# A Nanobody at the Surface of a Dinitrogenase Iron-Molybdenum Cofactor Protein

The nanobody covered a patch of strands, loops and the end of a helix on its target, a dinitrogenase iron-molybdenum cofactor protein from Eubacteriales. Hydrophobic side chains lay there among charged residues and accessible backbone groups. All structures and binding outcomes described here were computed rather than measured.

Target sequence: MKVAVPSEGSNICTHFGHCESFTIAEVEDGKVLNKKVLDAPPHEPGLLPRLLAGEGVNVVIAGGMGSRAQDLFAQQNIKVISGASGPIDDALVAFIKGILKTGPNVCDH

Starting nanobody: EVQLVESGGGVVQPGGSLRLSCVASRIESSIELMAWYRQTPGNQRDWLATIFFGDSTIYADSVKGRFTVSRDNAKNTVYLQMNSLRPEDTALYYCRDAFSEYWGQGTLVTVSS

Folding the sequences together gives this model.
């Protein structure tokens, strides 16, 4: 499966709408096999979900994401996990092991 | 509180099989992202397998090919089918919801002749 993480350097981006890039990680057999970084596309409703769907992304792990954005991902059959924070690599390992910690709230702007 | 209840443990001979169940005890519990762990006395819990959204699964190398995770959403239950059991599989087995901070009591599996 493929997991996308809104990124700010090596950390999960705290503000989904202002992320500089997205890390797409390929997960198989309890391991992260490959990672690639894509520049954030222009701000256009539905563009990012369609681009990530085209990359074969199944899951997004994000810091904060509003319900409107989450609905757009759901239209592409992409599951969103919100409220994550910290280093991308730690979140990916925690996701694989089914122990990903998330905050109780979504960070909006 | 969200609780997951493990069951199906028991005593089995080497080469035998058991199926463990993990049932969410409250309606607000989610079984969408679940993991199985096991623990022997004096050791950390070892990760065994995770079942993801859409029923994709991954396994630790030590159990791959012998253990199978499945989900029944109608029963709010995740299963661990354990085949070709070995004495080193003797442990206390736990399931865990990805978003919970709590461990249950677990279910004991003993593999001995």
């Amino acid at each position: 499966m493929k997991v996308a993480v809104p990124s700010e350097g090596s950390n999960i981006c705290t503000h989904f709408g202002h992320c500089e890039s997205f890390t797409i990680a390929e997960v198989e057999d309890g391991k992260v096999l490959n990672k690639k970084v894509l520049d954030a596309p222009p701000h256009e409703p539905g563009l990012l979900p369609r681009l990530l769907a085209g990359e074969g992304v199944n899951v997004v792990i994000a810091g904060g994401m509003g319900s409107r954005a989450q609905d757009l991902f759901a239209q592409q059959n992409i599951k969103v996990i919100s409220g994550a924070s910290g280093p991308i690599d730690d979140a990916l390992v925690a996701f694989i092991k089914g122990i990903l910690k998330t905050g109780p709230n979504v960070c909006d702007h | 509180e969200v609780q997951l209840v493990e069951s199906g443990g028991g005593v089995v001979q080497p080469g035998g099989s058991l199926r463990l169940s993990c049932v969410a005890s409250r309606i607000e519990s989610s079984i969408e992202l679940m993991a199985w762990y096991r623990q022997t006395p004096g050791n950390q819990r070892d990760w065994l397998a995770t079942i993801f959204f859409g029923d994709s699964t991954i396994y630790a190398d030590s159990v791959k090919g012998r253990f199978t995770v499945s989900r029944d959403n109608a029963k709010n239950t995740v299963y661990l089918q354990m085949n070709s059991l070995r004495p080193e599989d003797t442990a206390l087995y736990y399931c865990r919801d990805a978003f919970s901070e709590y461990w249950g009591q677990g279910t004991l599996v003993t593999v001995s002749s």

Numbering runs sequentially along each chain, not by an antibody scheme. In the binder's CDR2, Phe52 rested on target Met1, Phe95 and Ile96, while Phe53 covered target Val59, Lys79 and Ile81. Binder Glu32 and Lys64 formed salt bridges with target Lys79 and Asp29, respectively. Each mutant was made from, and compared with, the best design so far, called the template.

## CDR2 against the strands and helix

Predicted binding by the E32L/F52Y/F53Y mutant trailed that of the template. The replacements removed the CDR1 charge facing target Lys79 and added hydroxyls to both packed rings. No reliable pose emerged, and the effects could not be separated.

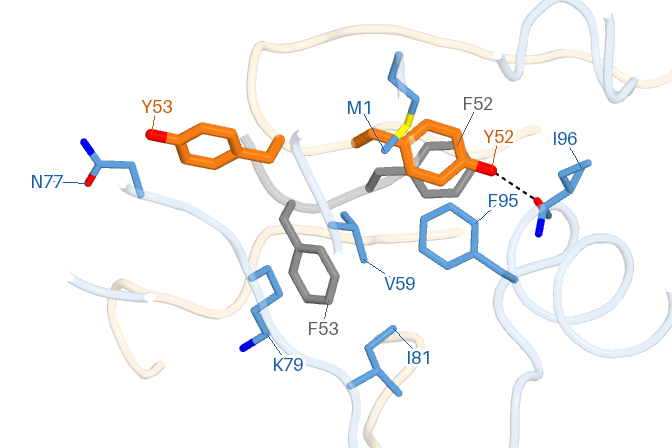
F52Y/F53Y near target Met1, Val59, Lys79 and Phe95, with old side chains gray, new ones orange and target residues blue. Here and below, any dashes link polar atoms that lie close in one sampled model; the discussion ignores those that don't recur across predictions.

With G54N in place, modelled binding was stronger, and this mutant became the template. The CDR2 glycine had made no steady contact, whereas asparagine grazed target Met1 and Asn58. Binder Ile58 and Lys64 gained packing on target Glu28 and Asp29, respectively, while binder Phe52 lost contact with target Ile96. The benefit may therefore have come from a small shift across the interface.

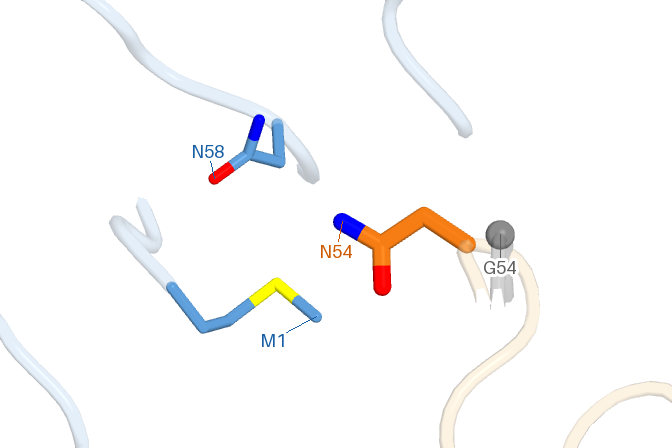
G54N beside target Met1 and Asn58.

When the binder underwent F53Y/D97H, the complex was expected to form far less readily. Binder Phe53 had lain against target Met1, Val59 and Lys79, while Asp97 in CDR3 only brushed target Gly98. Burying a hydroxyl may have been costly, but the pose was uncertain and the histidine could also have contributed.

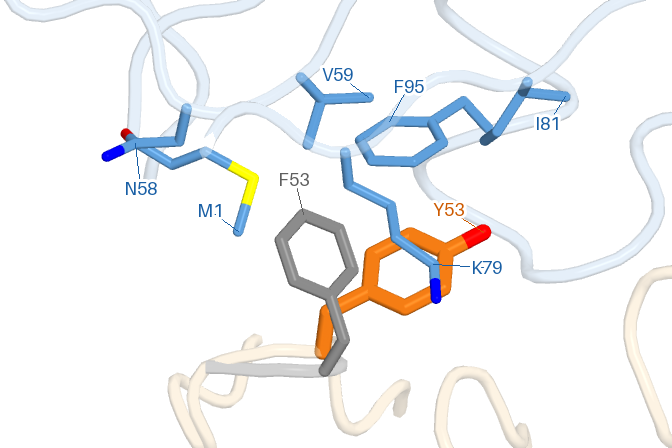
F53Y among target Met1, Val59, Lys79 and Ile81.

After T50Q, the binder was predicted to hold on far more loosely than the template. Thr50 in CDR2 had hydrogen-bonded to the backbone of target Ile96 in the helix. The mutant could not be placed confidently; glutamine, though also polar, was probably too long for that geometry.

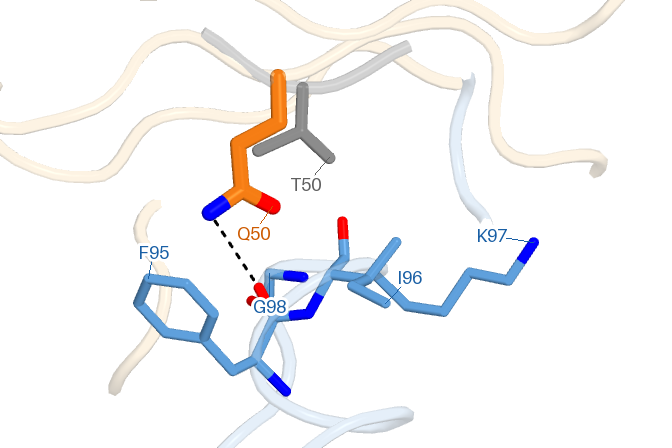
T50Q beside target Phe95, Ile96, Lys97 and Gly98.

## The acidic turn and the flanks of the patch

Computed binding by L33I/I58E surpassed that of the template, and both replacements were carried forward. In CDR1, Ile33 kept leucine's contact with target Phe95. In CDR2, Ile58 had packed against target Glu28, Asp29 and Ile96; Glu58 lay along target Val27, Glu28 and Gly30 and hydrogen-bonded to the backbone of Asp29 and Gly30.

A carboxylate can suit even an acidic turn if it reaches backbone amides, although neither replacement was tested alone. Elsewhere, binder Phe52 regained target Ile96, and Glu101 in CDR3 formed a salt bridge with target Lys101.

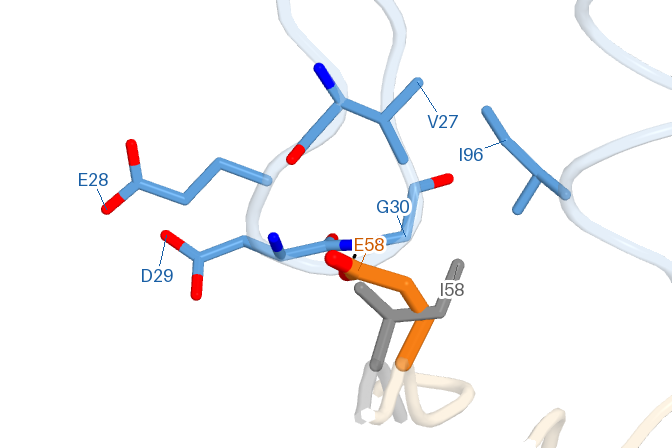
I58E beside target Val27, Glu28, Asp29 and Gly30.

With F53I/E101T in place, predicted binding was far weaker. The mutant gave up both the ring covering target Met1, Asn58, Val59 and Lys79 and the charge paired with target Lys101. It had no dependable pose, and either loss could have mattered.

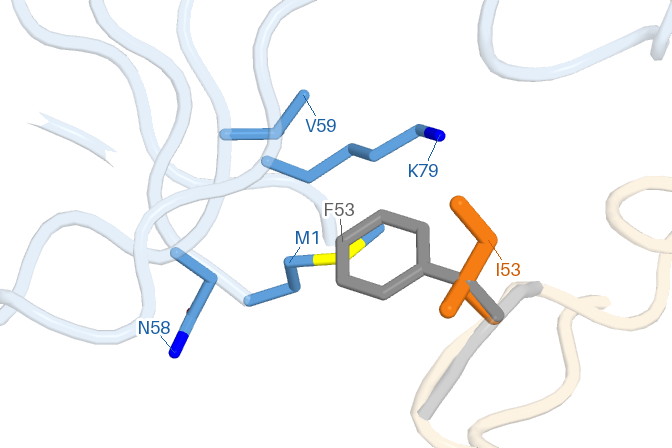
F53I laid onto the template's pose, near target Met1, Asn58, Val59 and Lys79.

When the binder underwent S56V, the complex was expected to form about as readily, so the template was retained. Valine turned this CDR2 position's light touch on target Met1 into packing, but binder Phe53 lost its own contact with that methionine. The changes may have cancelled.

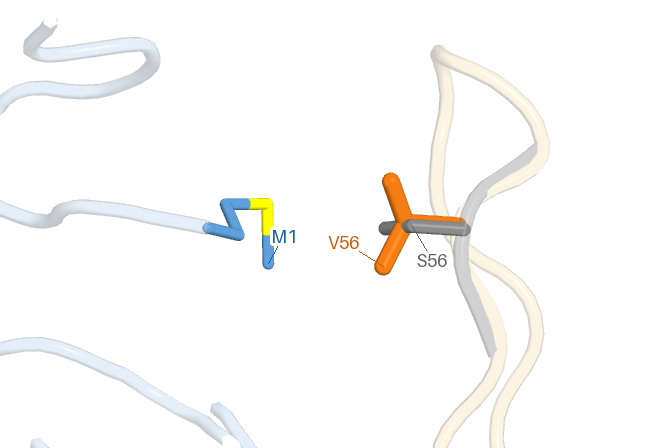
S56V beside target Met1.

After S30N/S56V/E101Q, the modelled binder held on more loosely. Position 30 in CDR1 made no steady contact before or after, Val56 only skimmed target Met1, and binder Phe53 again lost that contact. Binder Gln101 no longer engaged target Lys101. Since S56V alone had been neutral, the lost CDR3 contact was a plausible cause.

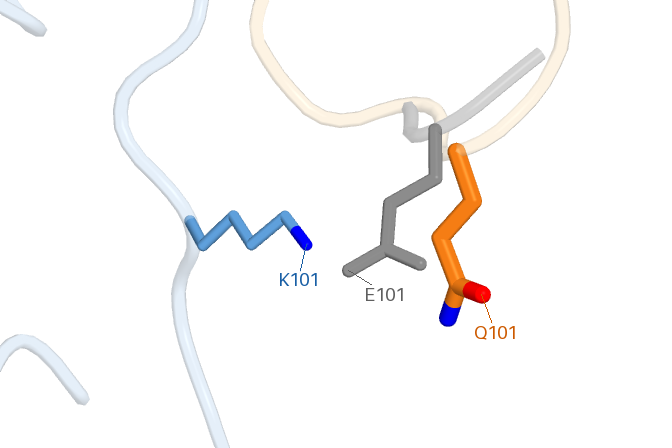
The binder's E101Q replacement beside target Lys101.

Predicted binding by E58D fell far behind that of the template. Aspartate kept the hydrogen bonds to the backbone of target Asp29 and Gly30, but lost packing on Val27 and Gly30 and brought its negative charge close to Asp29. Glutamate's extra methylene apparently allowed the same bonds with better packing and less repulsion.

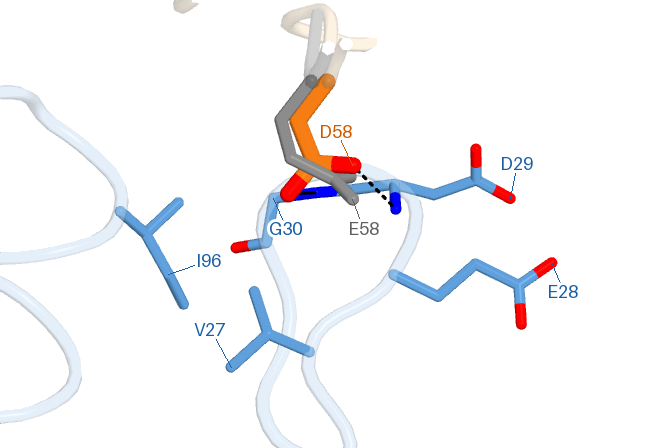
E58D beside target Val27, Glu28, Asp29 and Gly30.

## The CDR2 rings and their neighbours

With E32D/F52T/E101Q in place, computed binding was far weaker. The replacements shortened the acid paired with target Lys79, removed the ring on target Met1, Phe95 and Ile96, and neutralized the partner of target Lys101. Without a trustworthy pose, none could be singled out.

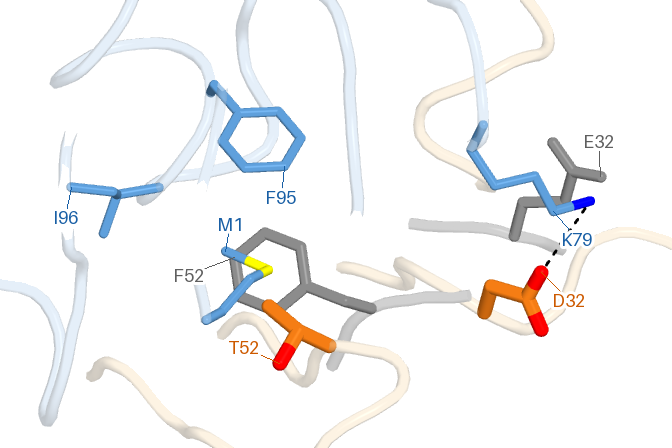
E32D/F52T near target Met1, Lys79, Phe95 and Ile96.

When the binder underwent F52Y/S56G, the complex was expected to form far less readily. Tyrosine added a hydroxyl where binder Phe52 had met nonpolar side chains, and glycine removed the serine that grazed target Met1. Poor burial of the hydroxyl or a more flexible CDR2 might have been responsible, but the model settled on no clear arrangement.

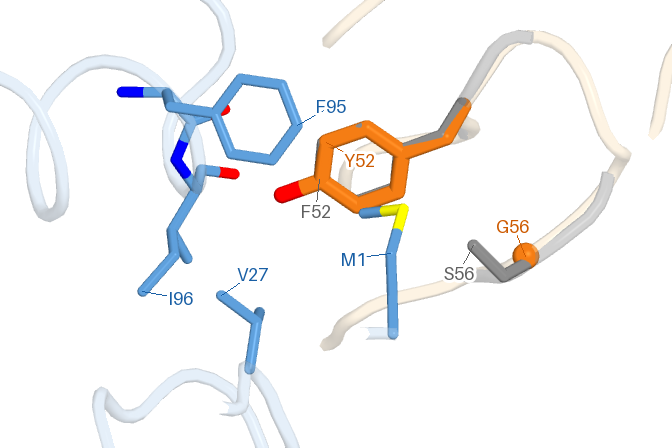
F52Y/S56G laid onto the template's pose, near target Met1, Val27, Phe95 and Ile96.

After F52L, the binder's predicted hold was far looser. Leucine was still hydrophobic, yet this lone replacement left no convincing pose. The surface formed by target Met1, Phe95 and Ile96 therefore seemed to need the size and flat face of phenylalanine.

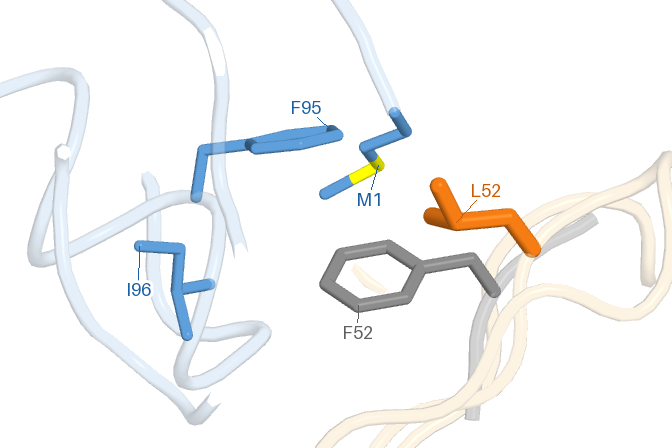
F52L beside target Met1, Phe95 and Ile96.

Modelled binding by E58K trailed that of the template by a wide margin. Lysine might seem a natural partner for target Glu28 and Asp29, but its side chain cannot accept hydrogen bonds from the backbone as glutamate can. Although the pose was unresolved, the result suggested that fitting this turn mattered more than opposing its charge.

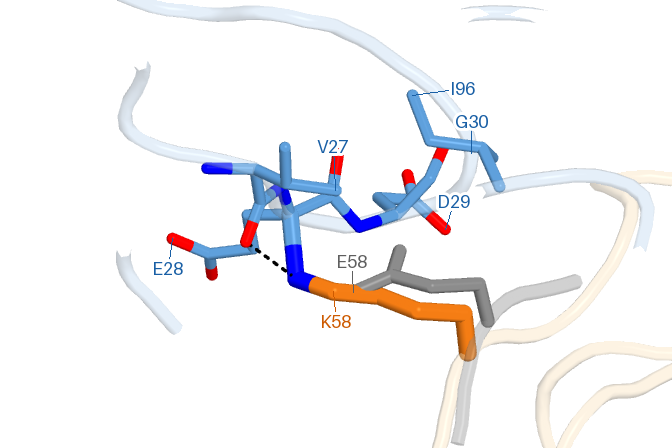
E58K beside target Val27, Glu28, Asp29 and Gly30.

## CDR3, the target's C-terminal loop and the adjoining patch

With F52S/F53N/R96F in place, predicted binding was far weaker. Both CDR2 rings became small polar groups, and CDR3 lost the arginine resting on target Ile99. No reliable complex emerged. The lost aromatic packing was a likely cause, though the share due to R96F was unknown.

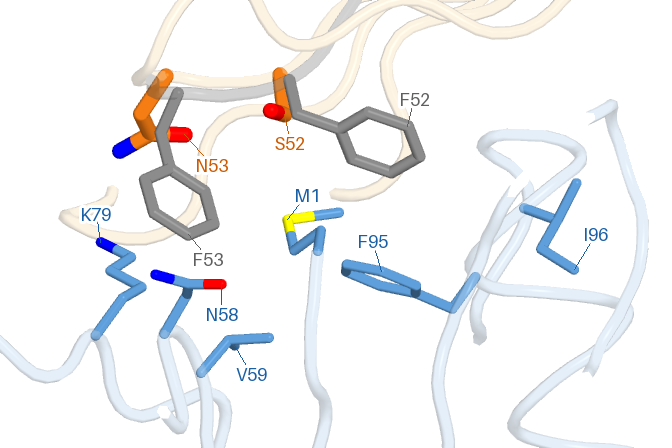
F52S/F53N laid onto the template's pose, near target Met1, Val59, Lys79 and Phe95.

When the binder underwent S56L/E101Q, the complex was expected to form less readily. Leucine packed against target Met1 more fully than serine had, but binder Phe53 lost that contact, and Gln101 made no steady contact in place of the salt bridge. This again suggested a cost to disengaging binder position 101.

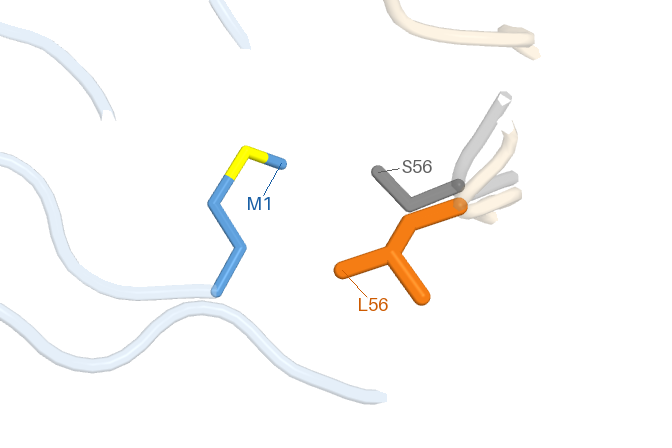
S56L beside target Met1.

After E28I/S56V/F99I, the binder was predicted to hold on more tightly, and this mutant became the template. Binder position 28 in CDR1 had no steady contact in either form, and Val56 packed against target Met1. In CDR3, Ile99 gave up phenylalanine's contacts with target Ile81 and Thr102. Binder Ile33 and Phe53 also lost packing on target Phe95 and Met1, respectively.

In return, binder Arg96 hydrogen-bonded to the backbone of target Gly98, and binder Glu101 exchanged its salt bridge for hydrogen bonds to target Thr102. The smaller residue at binder position 99 may have let CDR3 settle against this loop, but no mutant isolated that effect.

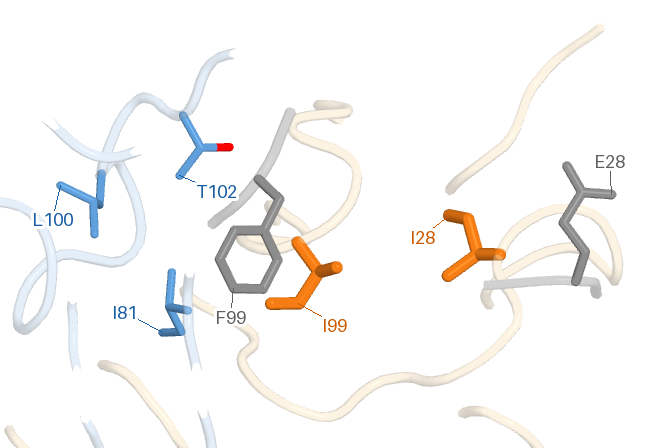
E28I/F99I shown with target Ile81, Leu100 and Thr102.

Computed binding by I33Y/F52D/E101P fell far short of that of the template. Tyrosine enlarged a residue that had lightly touched target Ile81 and Phe95, aspartate put a charge in place of a packed ring, and proline removed the side chain bonded to target Thr102. Any of these could have contributed, and the pose was undetermined.

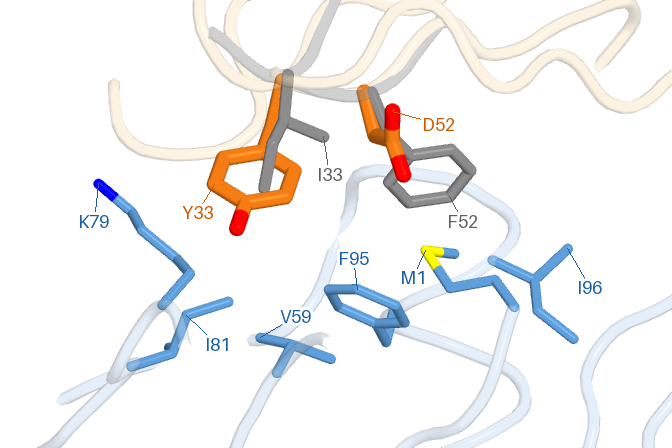
I33Y/F52D laid onto the template's pose, near target Met1, Ile81, Phe95 and Ile96.

## The whole interface

The best design carried E28I/L33I/G54N/S56V/I58E/F99I. Its predicted binding was far better than that of the starting nanobody, and its interface was modelled with confidence.

Final sequence: EVQLVESGGGVVQPGGSLRLSCVASRIISSIEIMAWYRQTPGNQRDWLATIFFNDVTEYADSVKGRFTVSRDNAKNTVYLQMNSLRPEDTALYYCRDAISEYWGQGTLVTVSS

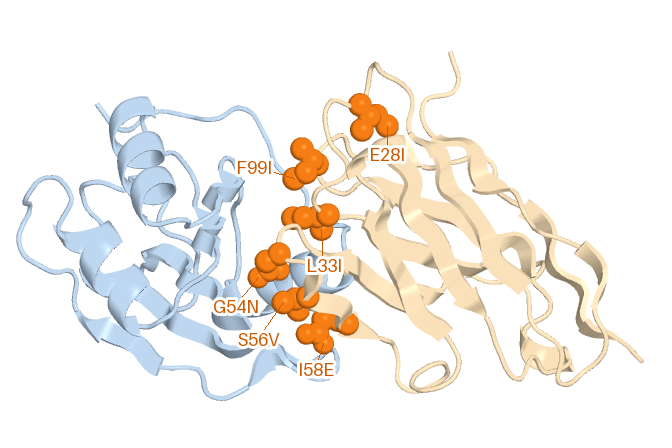
The final complex, with the target pale blue, the binder pale orange and side chains that differ from the start as orange spheres.

The predictions favored phenylalanine at binder position 52, against target Met1, Phe95 and Ile96. They also favored it at 53, against target Val59 and Lys79, although that position was never changed alone. Backbone recognition called for polar side chains of suitable length: binder Thr50 at the helix and Glu58 at the acidic turn. Asparagine was preferred to glycine at binder position 54, and glutamate seemed useful at 101, whether it met target Lys101 or Thr102.

Binder Glu32 and Lys64 supplied salt bridges, while Tyr37, Trp47, Arg96 and Ala98 lined the helix end and following loop, though their individual contributions went untested. The predictions argued against shrinking the CDR2 rings or making them polar, lengthening Thr50 to glutamine, and shortening Glu58 or reversing its charge.